# Interface changes in a minibinder against a DUF1905 domain-containing protein

The target was a DUF1905 domain-containing protein from the Terrabacteria group.

Target sequence: MDVTFTATLFEWRGPAPFYWAALPAEVCDYVDAQEASYGWGAIPVHVLVGGTQWETSLLPRDGGYVLPVKKAVRVQEHVDNGDTVTFAMSVASRGGRAANGTGPTM

Starting binder sequence: DEEFVEEVVTEIIIFLADMGIPESGSMKKTLVRLARKYAKKYGKDFNKVLIAVLKEFIAKNKLSKSQKDLAKFMIDNAKDNQ

Structure prediction before any mutation:
Amino acid sequence: MDVTFTATLFEWRGPAPFYWAALPAEVCDYVDAQEASYGWGAIPVHVLVGGTQWETSLLPRDGGYVLPVKKAVRVQEHVDNGDTVTFAMSVASRGGRAANGTGPTM
Amino acid sequence: DEEFVEEVVTEIIIFLADMGIPESGSMKKTLVRLARKYAKKYGKDFNKVLIAVLKEFIAKNKLSKSQKDLAKFMIDNAKDNQ
């Protein structure tokens, strides 16, 4: 995993709410450096919380990124709205490619 | 009920806008038509109508990859809440 950070799990609006963690600014900067040449916006990631690994995408929001935490993970790791959660994450879209300076043209 | 139809369509539009994807005028018209159709079929079941609207919208409209991905996130999230 490339980065580790903590963030608060947050319930976002509606009759069908989403559960997000907003990435800290320095993690957003790291992600932007990895993905600056990809265009729009959803960034595939591998994520670990406790003993559970899964794949999701970072979604652009408010000039940063949010990380969705699906119900199966919340149930398995006993996390809920308002909890501070430790995430380990790596950007998945770079698997098998040469990394440096090889991002696609915008 | 038009209030319920507006609630379903508004949720989709607000989600897309919050994620930085502007709706088109033709998108809104299509979503309203679909929401009326599925509200008639399922009544005021928000999650069932939302899922059905999004599934038909993806199937019958030319969407960008980002639009399709976000619509699929909404579908998956609505199913996760059922």
């Amino acid at each position: 995993m490339d980065v580790t950070f903590t963030a608060t799990l947050f319930e976002w609006r509606g009759p069908a709410p989403f559960y997000w963690a907003a990435l800290p600014a320095e993690v957003c900067d790291y992600v932007d450096a990895q993905e600056a040449s990809y265009g729009w916006g959803a960034i595939p990631v591998h994520v670990l919380v406790g003993g559970t690994q899964w794949e999701t995408s970072l979604l652009p929001r408010d000039g940063g990124y949010v990380l969705p935490v699906k119900k199966a993970v919340r149930v398995q790791e006993h996390v809920d709205n308002g909890d501070t959660v430790t995430f380990a994450m790596s950007v998945a879209s770079r698997g098998g490619r040469a990394a440096n300076g090889t991002g696609p043209t915008m | 009920d038009e209030e319920f139809v507006e609630e379903v369509v508004t949720e989709i539009i607000i989600f897309l806008a919050d994620m930085g994807i502007p709706e088109s005028g033709s998108m809104k018209k299509t979503l309203v038509r679909l929401a009326r159709k599925y509200a008639k079929k399922y009544g005021k079941d928000f999650n069932k109508v939302l899922i059905a609207v999004l599934k038909e919208f993806i199937a019958k409209n030319k969407l960008s990859k980002s639009q399709k991905d976000l619509a699929k996130f909404m579908i998956d999230n609505a199913k996760d809440n059922q």

All structures and binding outcomes here are computed predictions, not measurements.

1. Asp18Gln altered helix 1 of the starting design, the first parent. The aspartate had rested against target Trp12 and formed a salt bridge with target Arg61. The change weakened predicted binding, and the parent was kept. The variant could not be placed reliably on the target, but glutamine lacks the charge for a salt bridge, which may have mattered in this parent.

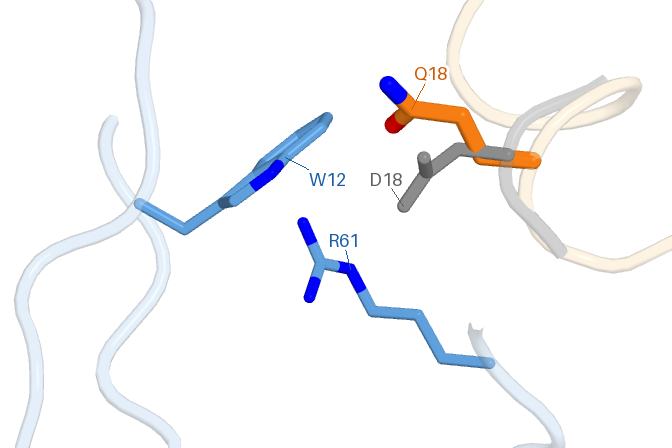
Asp18Gln overlaid on the parent's pose near target Trp12 and Arg61, with the old side chain gray, the new one orange and target residues blue. The close-ups each come from a single predicted structure, whose polar contacts are dashed; only those that persist from model to model count as bonds in the text.

2. Asp80Pro replaced a helix 4 residue that lay against target Lys71 and hydrogen-bonded to its backbone. This made for a worse binder in the prediction, with no well-defined binding mode. Proline cannot supply that side-chain bond and tends to disrupt helices, so either effect could have contributed.

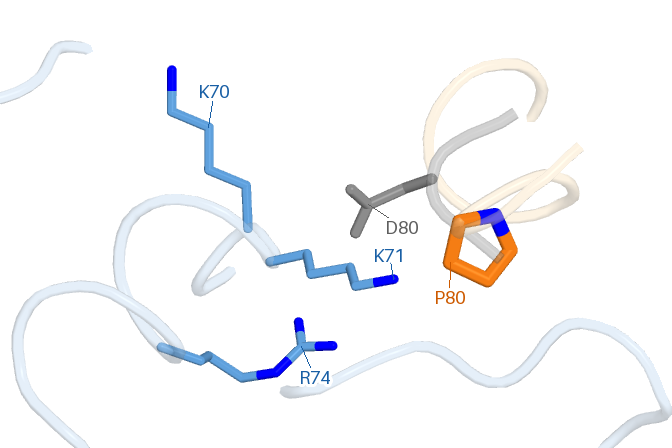
Asp80Pro superimposed on the parent's pose beside target Lys70, Lys71 and Arg74.

3. Phe15Trp enlarged a helix 1 ring that sat among target Trp12, Phe18 and Trp20. Set against the parent, the variant was a weaker predicted binder. Its position was uncertain, though a plausible reading is that this aromatic cluster had too little room for an indole.

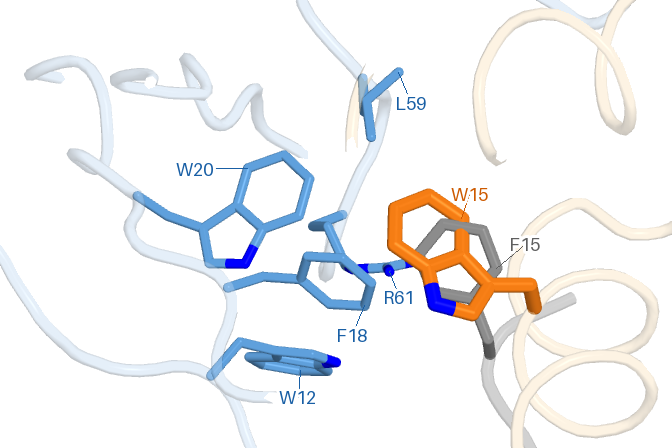
Phe15Trp with target Trp12, Phe18 and Trp20.

4. Ser66Leu/Asn77Phe changed two sites on helix 4. Ser66 had touched target Trp40, while Asn77 had lain against target Phe18 and hydrogen-bonded to the target backbone at Ala16 and Pro17. Given both changes, the binder was expected to bind worse, and no dependable complex emerged. Phenylalanine cannot make the amide's hydrogen bonds, a reasonable suspect, but neither change was tested alone.

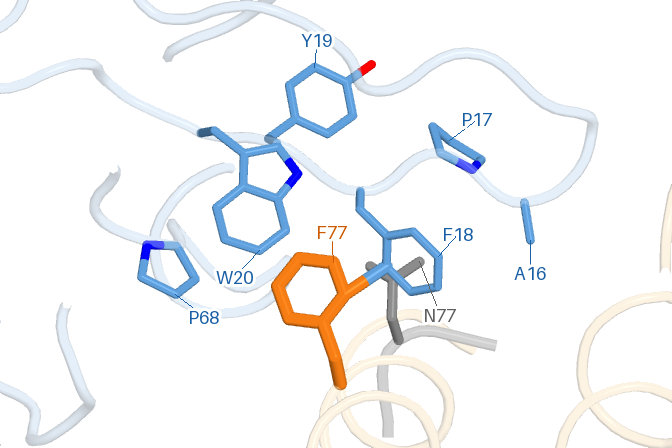
Asn77Phe beside target Ala16, Pro17 and Phe18.

5. Gly20Lys/Asn81Glu replaced a loop glycine with no lasting target contact and a helix 4 asparagine that hydrogen-bonded to the backbone of target Pro17. Computed binding trailed that of the parent, and the arrangement of the complex was unclear. Glutamate cannot donate a hydrogen bond to a carbonyl, and the loop may have needed glycine's flexibility; the pair did not separate these possibilities.

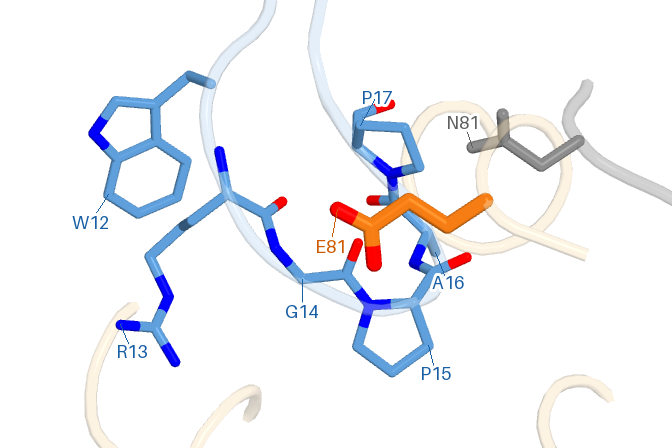
Asn81Glu laid over the parent's pose near target Pro15, Ala16 and Pro17.

6. Asn81Ile changed only that asparagine, the partner of the target's Pro17 backbone. Under this change the modelled interface became weaker, without a trustworthy geometry. Isoleucine has no polar side-chain group, so loss of the hydrogen bond was a likely cause. The starting design remained the parent.

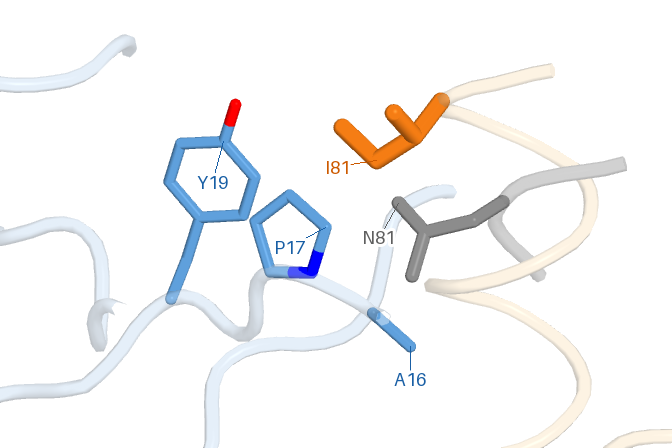
Asn81Ile with target Ala16, Pro17 and Tyr19.

7. Asp69Ile replaced a helix 4 aspartate that had no consistent contact with the target. It greatly improved predicted binding, and this design became the parent. Ile69 packed against target Trp40 and Pro104. Farther along the helix, binder Phe73 gained contacts with target Thr105 and Met106, and binder Asn77 also reached Met106. Exchanging a charge for a hydrocarbon beside the tryptophan probably helped seat the whole helix.

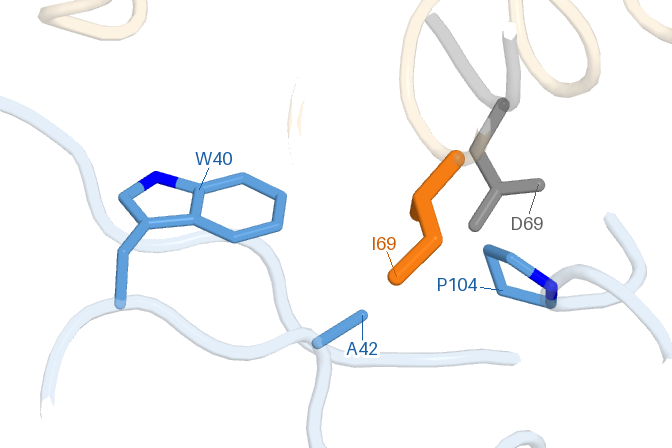
Asp69Ile with target Trp40, Ala42 and Pro104.

8. Ile14Gln/Asp18Tyr changed two helix 1 residues that touched target Trp12; Asp18 also hydrogen-bonded to it and paired with target Arg61. The combination made for an essentially unchanged binder in the prediction and was not kept. Both new residues still touched Trp12. Gln14 hydrogen-bonded to target Arg13, while Tyr18 lay against target Trp20 and Arg61, with a backbone hydrogen bond to the latter. These gains may have offset the lost salt bridge.

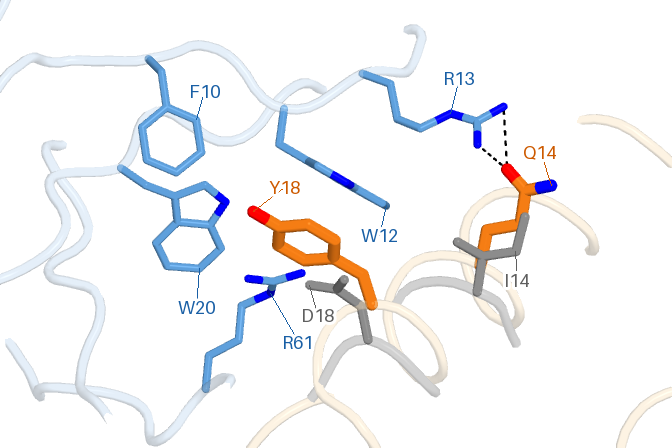
Ile14Gln/Asp18Tyr near target Trp12, Arg13, Trp20 and Arg61.

9. Glu11Tyr replaced a helix 1 glutamate that only grazed the target from Trp12 to Pro15. Compared with the parent, the variant was a stronger predicted binder, and it was carried forward. Tyr11 packed against target Trp12, Gly14 and Ala16 and hydrogen-bonded to the Ala16 backbone. A ring with a polar tip apparently suited this loop well enough to outweigh losses elsewhere, including the packing of binder Ile14 and Asp18 against target Trp12.

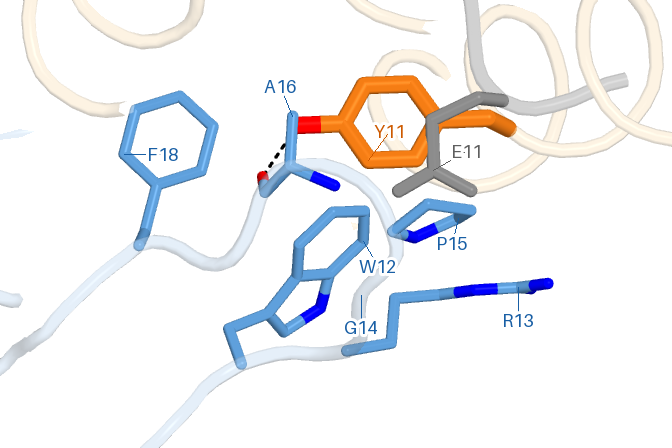
Glu11Tyr beside target Trp12, Gly14, Pro15 and Ala16.

10. Ser66Lys lengthened a helix 4 side chain that touched target Trp40. Given this change, the binder was expected to bind about as before, so the parent stayed. Lys66 met the same tryptophan, while binder Ile21 lost contact with it. The lysine found no new partner, which may explain the indifference.

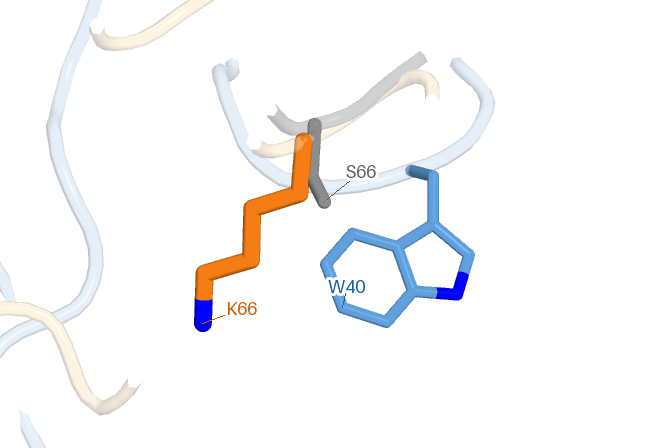
Ser66Lys next to target Trp40.

11. Ile14Asp put an acid where the isoleucine had leaned on target Arg13. Predicted binding resembled that of the parent, and the change was not retained. Asp14 kept the contact and added a salt bridge to the arginine. Such a pair near solvent may only just repay the cost of stripping water from its charges.

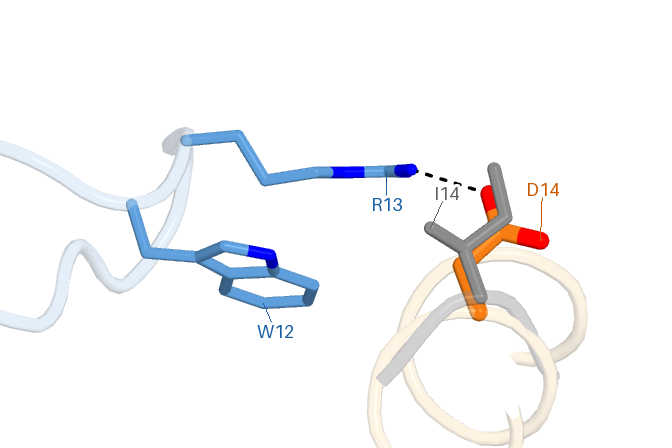
Ile14Asp with target Trp12 and Arg13.

12. Phe73Thr/Ala78Tyr shrank one helix 4 residue and enlarged another. Phe73 had contacted target Ser57, Leu59, Pro104, Thr105 and Met106, whereas Ala78 only brushed target Ala16. Under these changes the computed interface became far weaker, and the binder had no reliable placement. Threonine probably could not fill the space left by the ring, though crowding by the tyrosine could also have contributed.

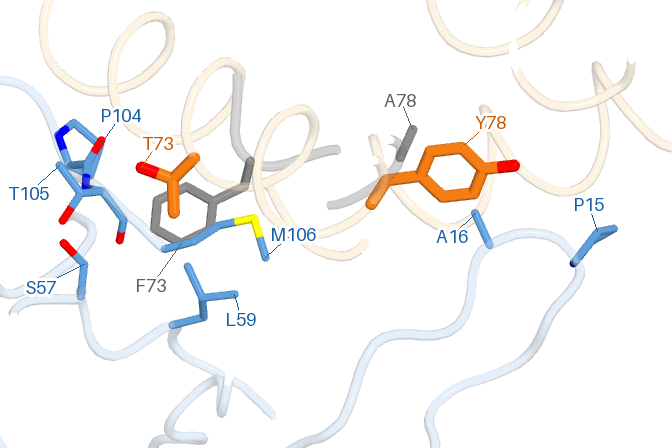
Phe73Thr/Ala78Tyr overlaid on the parent's pose with target Ala16, Ser57, Leu59 and Met106.

13. Tyr11Trp exchanged the binder tyrosine that lay against target Trp12, Gly14 and Ala16 and bonded to the Ala16 backbone. It weakened predicted binding. The indole touched target Trp12, Ala16 and Phe18 and bonded instead to the target backbone at Arg13 and Gly14. Binder Glu7 lost target Pro15, and binder Asp76 lost its packing against target Met106. Despite some new contacts, the larger ring may have shifted the binder into a poorer fit.

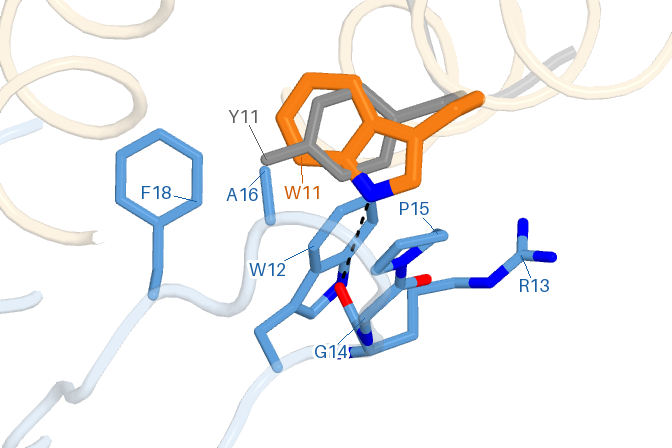
Tyr11Trp among target Trp12, Arg13, Gly14, Ala16 and Phe18.

14. Tyr11Val put a short, branched side chain in place of the same tyrosine, with its contacts to target Trp12, Gly14 and Ala16. This made for a far worse predicted binder, with no convincing bound arrangement. Valine lacks tyrosine's reach and hydroxyl and is a modest helix former, all plausible reasons for the drop. The parent kept Tyr11.

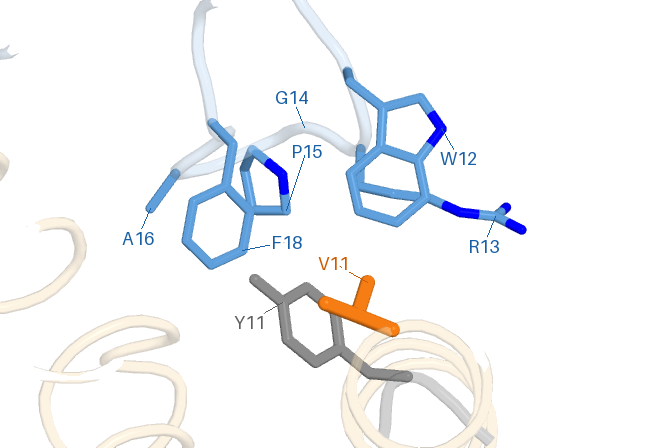
Tyr11Val near target Trp12, Gly14 and Ala16.

15. Met19Phe/Ser66Lys changed a helix 1 methionine touching target Trp20, Leu59 and Arg61, along with the serine beside target Trp40. Set against the parent, this variant was a stronger binder in the model, and both changes were carried forward. Phe19 kept the methionine's partners and added target Val66, while binder Lys66 stayed on target Trp40. Since Ser66Lys alone had made little difference, the gain probably came from the rigid ring filling this largely nonpolar patch more fully.

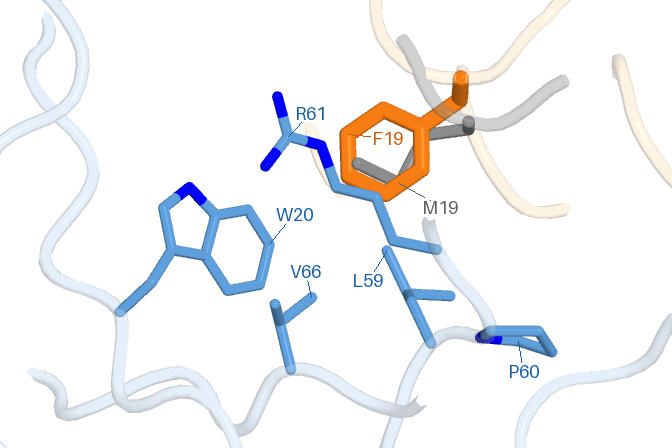
Met19Phe with target Trp20, Leu59, Arg61 and Val66.

16. Ile14Ser/Lys72Asn altered two binder residues at the rim, which in this parent only skimmed target Trp12 and Thr105, respectively. With these changes the binder was expected to bind much the same, and neither was kept. Ser14 still grazed target Trp12, and Asn72 had no persistent partner, suggesting that neither position contributed much.

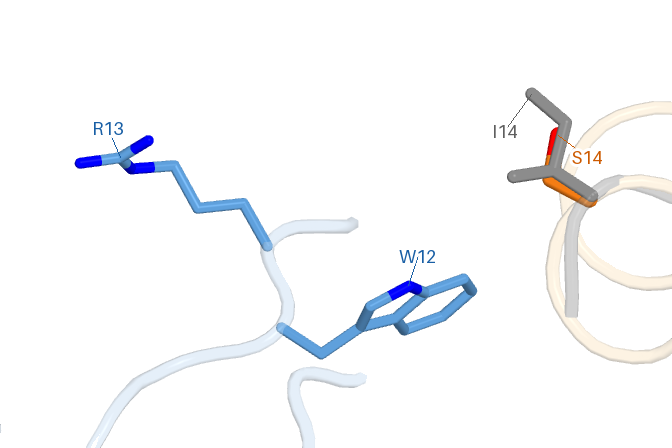
Ile14Ser beside target Trp12 and Arg13.

17. Asn81Gln added a methylene to the binder amide that touched target Ala16 and hydrogen-bonded to the backbone of target Pro17. Predicted binding fell behind that of the parent. Glutamine made the same contacts, so these did not explain the loss; ordering a longer side chain may simply have cost more.

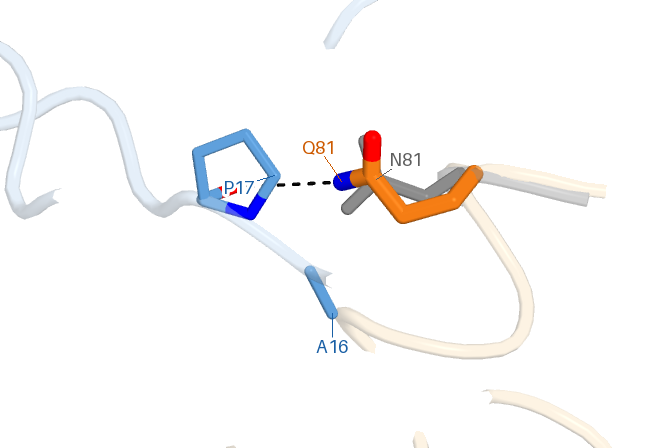
Asn81Gln with target Ala16 and Pro17.

18. Phe73Glu/Asn81His replaced the binder ring that contacted target Trp20, Ala42, Ser57, Leu59, Thr105 and Met106, together with the asparagine beside target Ala16 and Pro17. Under this pair the modelled interface became far weaker. Glu73 touched only target Phe18 and Leu59, whereas His81 preserved the backbone hydrogen bond. Lost packing and a charge in nonpolar surroundings make position 73 the likelier cause, although the histidine's share was not isolated.

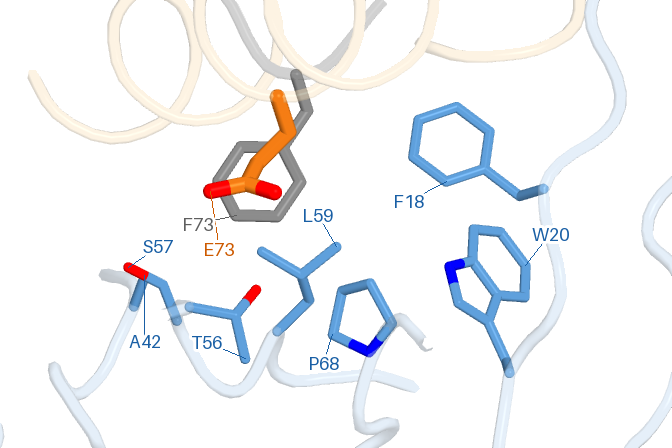
Phe73Glu among target Phe18, Trp20, Ala42, Ser57 and Leu59.

19. Ile69Tyr/Asp76Thr changed two helix 4 residues: Ile69 had rested on target Trp40, and Asp76 had touched target Met106 and hydrogen-bonded to its backbone. The pair weakened predicted binding. Tyr69 reached target Trp40, Ala42, Leu59 and Pro104 and bonded to target Ser57, while Thr76 touched Met106 without the hydrogen bond. Binder Phe15 lost target Trp20, and binder Phe73 shifted its contacts. The missing bond or the displacement of these rings may have outweighed the added packing.

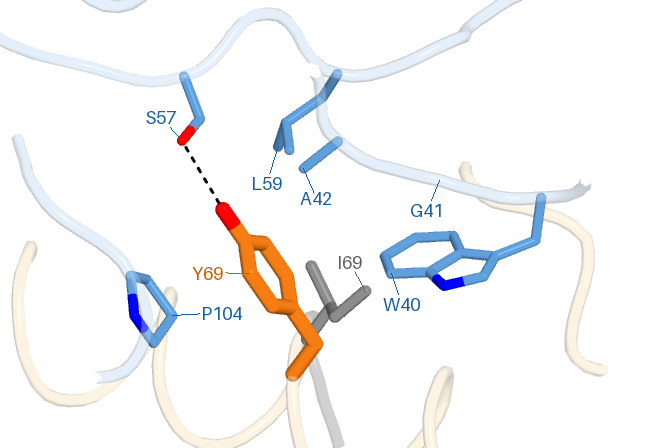
Ile69Tyr with target Trp40, Ala42, Ser57, Leu59 and Pro104.

The best design overall was design 15, which carried Glu11Tyr/Met19Phe/Ser66Lys/Asp69Ile. It was predicted to bind far better than the start, and its interface was modelled with confidence.

Final binder sequence: DEEFVEEVVTYIIIFLADFGIPESGSMKKTLVRLARKYAKKYGKDFNKVLIAVLKEFIAKNKLSKKQKILAKFMIDNAKDNQ

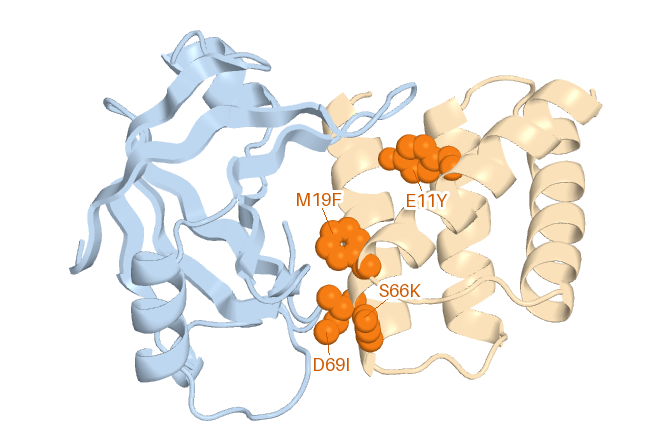
The final complex, with the target pale blue, the binder pale orange and the side chains that differ from the start as orange spheres.

The predictions favored a binder that covered the target's nonpolar surface with helices 1 and 4 and hydrogen-bonded to the neighboring backbone. On helix 1, they preferred tyrosine at position 11, reaching the backbone of target Ala16, and phenylalanine at 15, among target Trp12, Phe18 and Trp20. Phenylalanine also appeared to suit position 19, against target Trp20, Leu59 and Val66. Binder Asp18 was worth retaining, although tyrosine was tolerated there in a paired change.

On helix 4, the favored design had a hydrophobic isoleucine at 69 against target Trp40 and a phenylalanine at 73 spanning the patch around target Leu59. Short polar side chains met the target backbone: binder Asn77 and Asn81 at the Ala16–Pro17 loop, binder Asp76 at target Met106, and binder Asp80 at target Lys71. The evidence for positions 73, 76 and 77 came only from paired changes. Binder positions 14, 66 and 72 accepted other polar or charged residues with little predicted effect.

The predictions argued against tryptophan at binder positions 11 or 15, valine at 11, aspartate at 69, a small or charged residue at 73, proline at 80 and any of the tested replacements for Asn81. Extra contacts or a new salt bridge did not by themselves ensure better predicted binding; the fit of each side chain to its site appeared to matter more.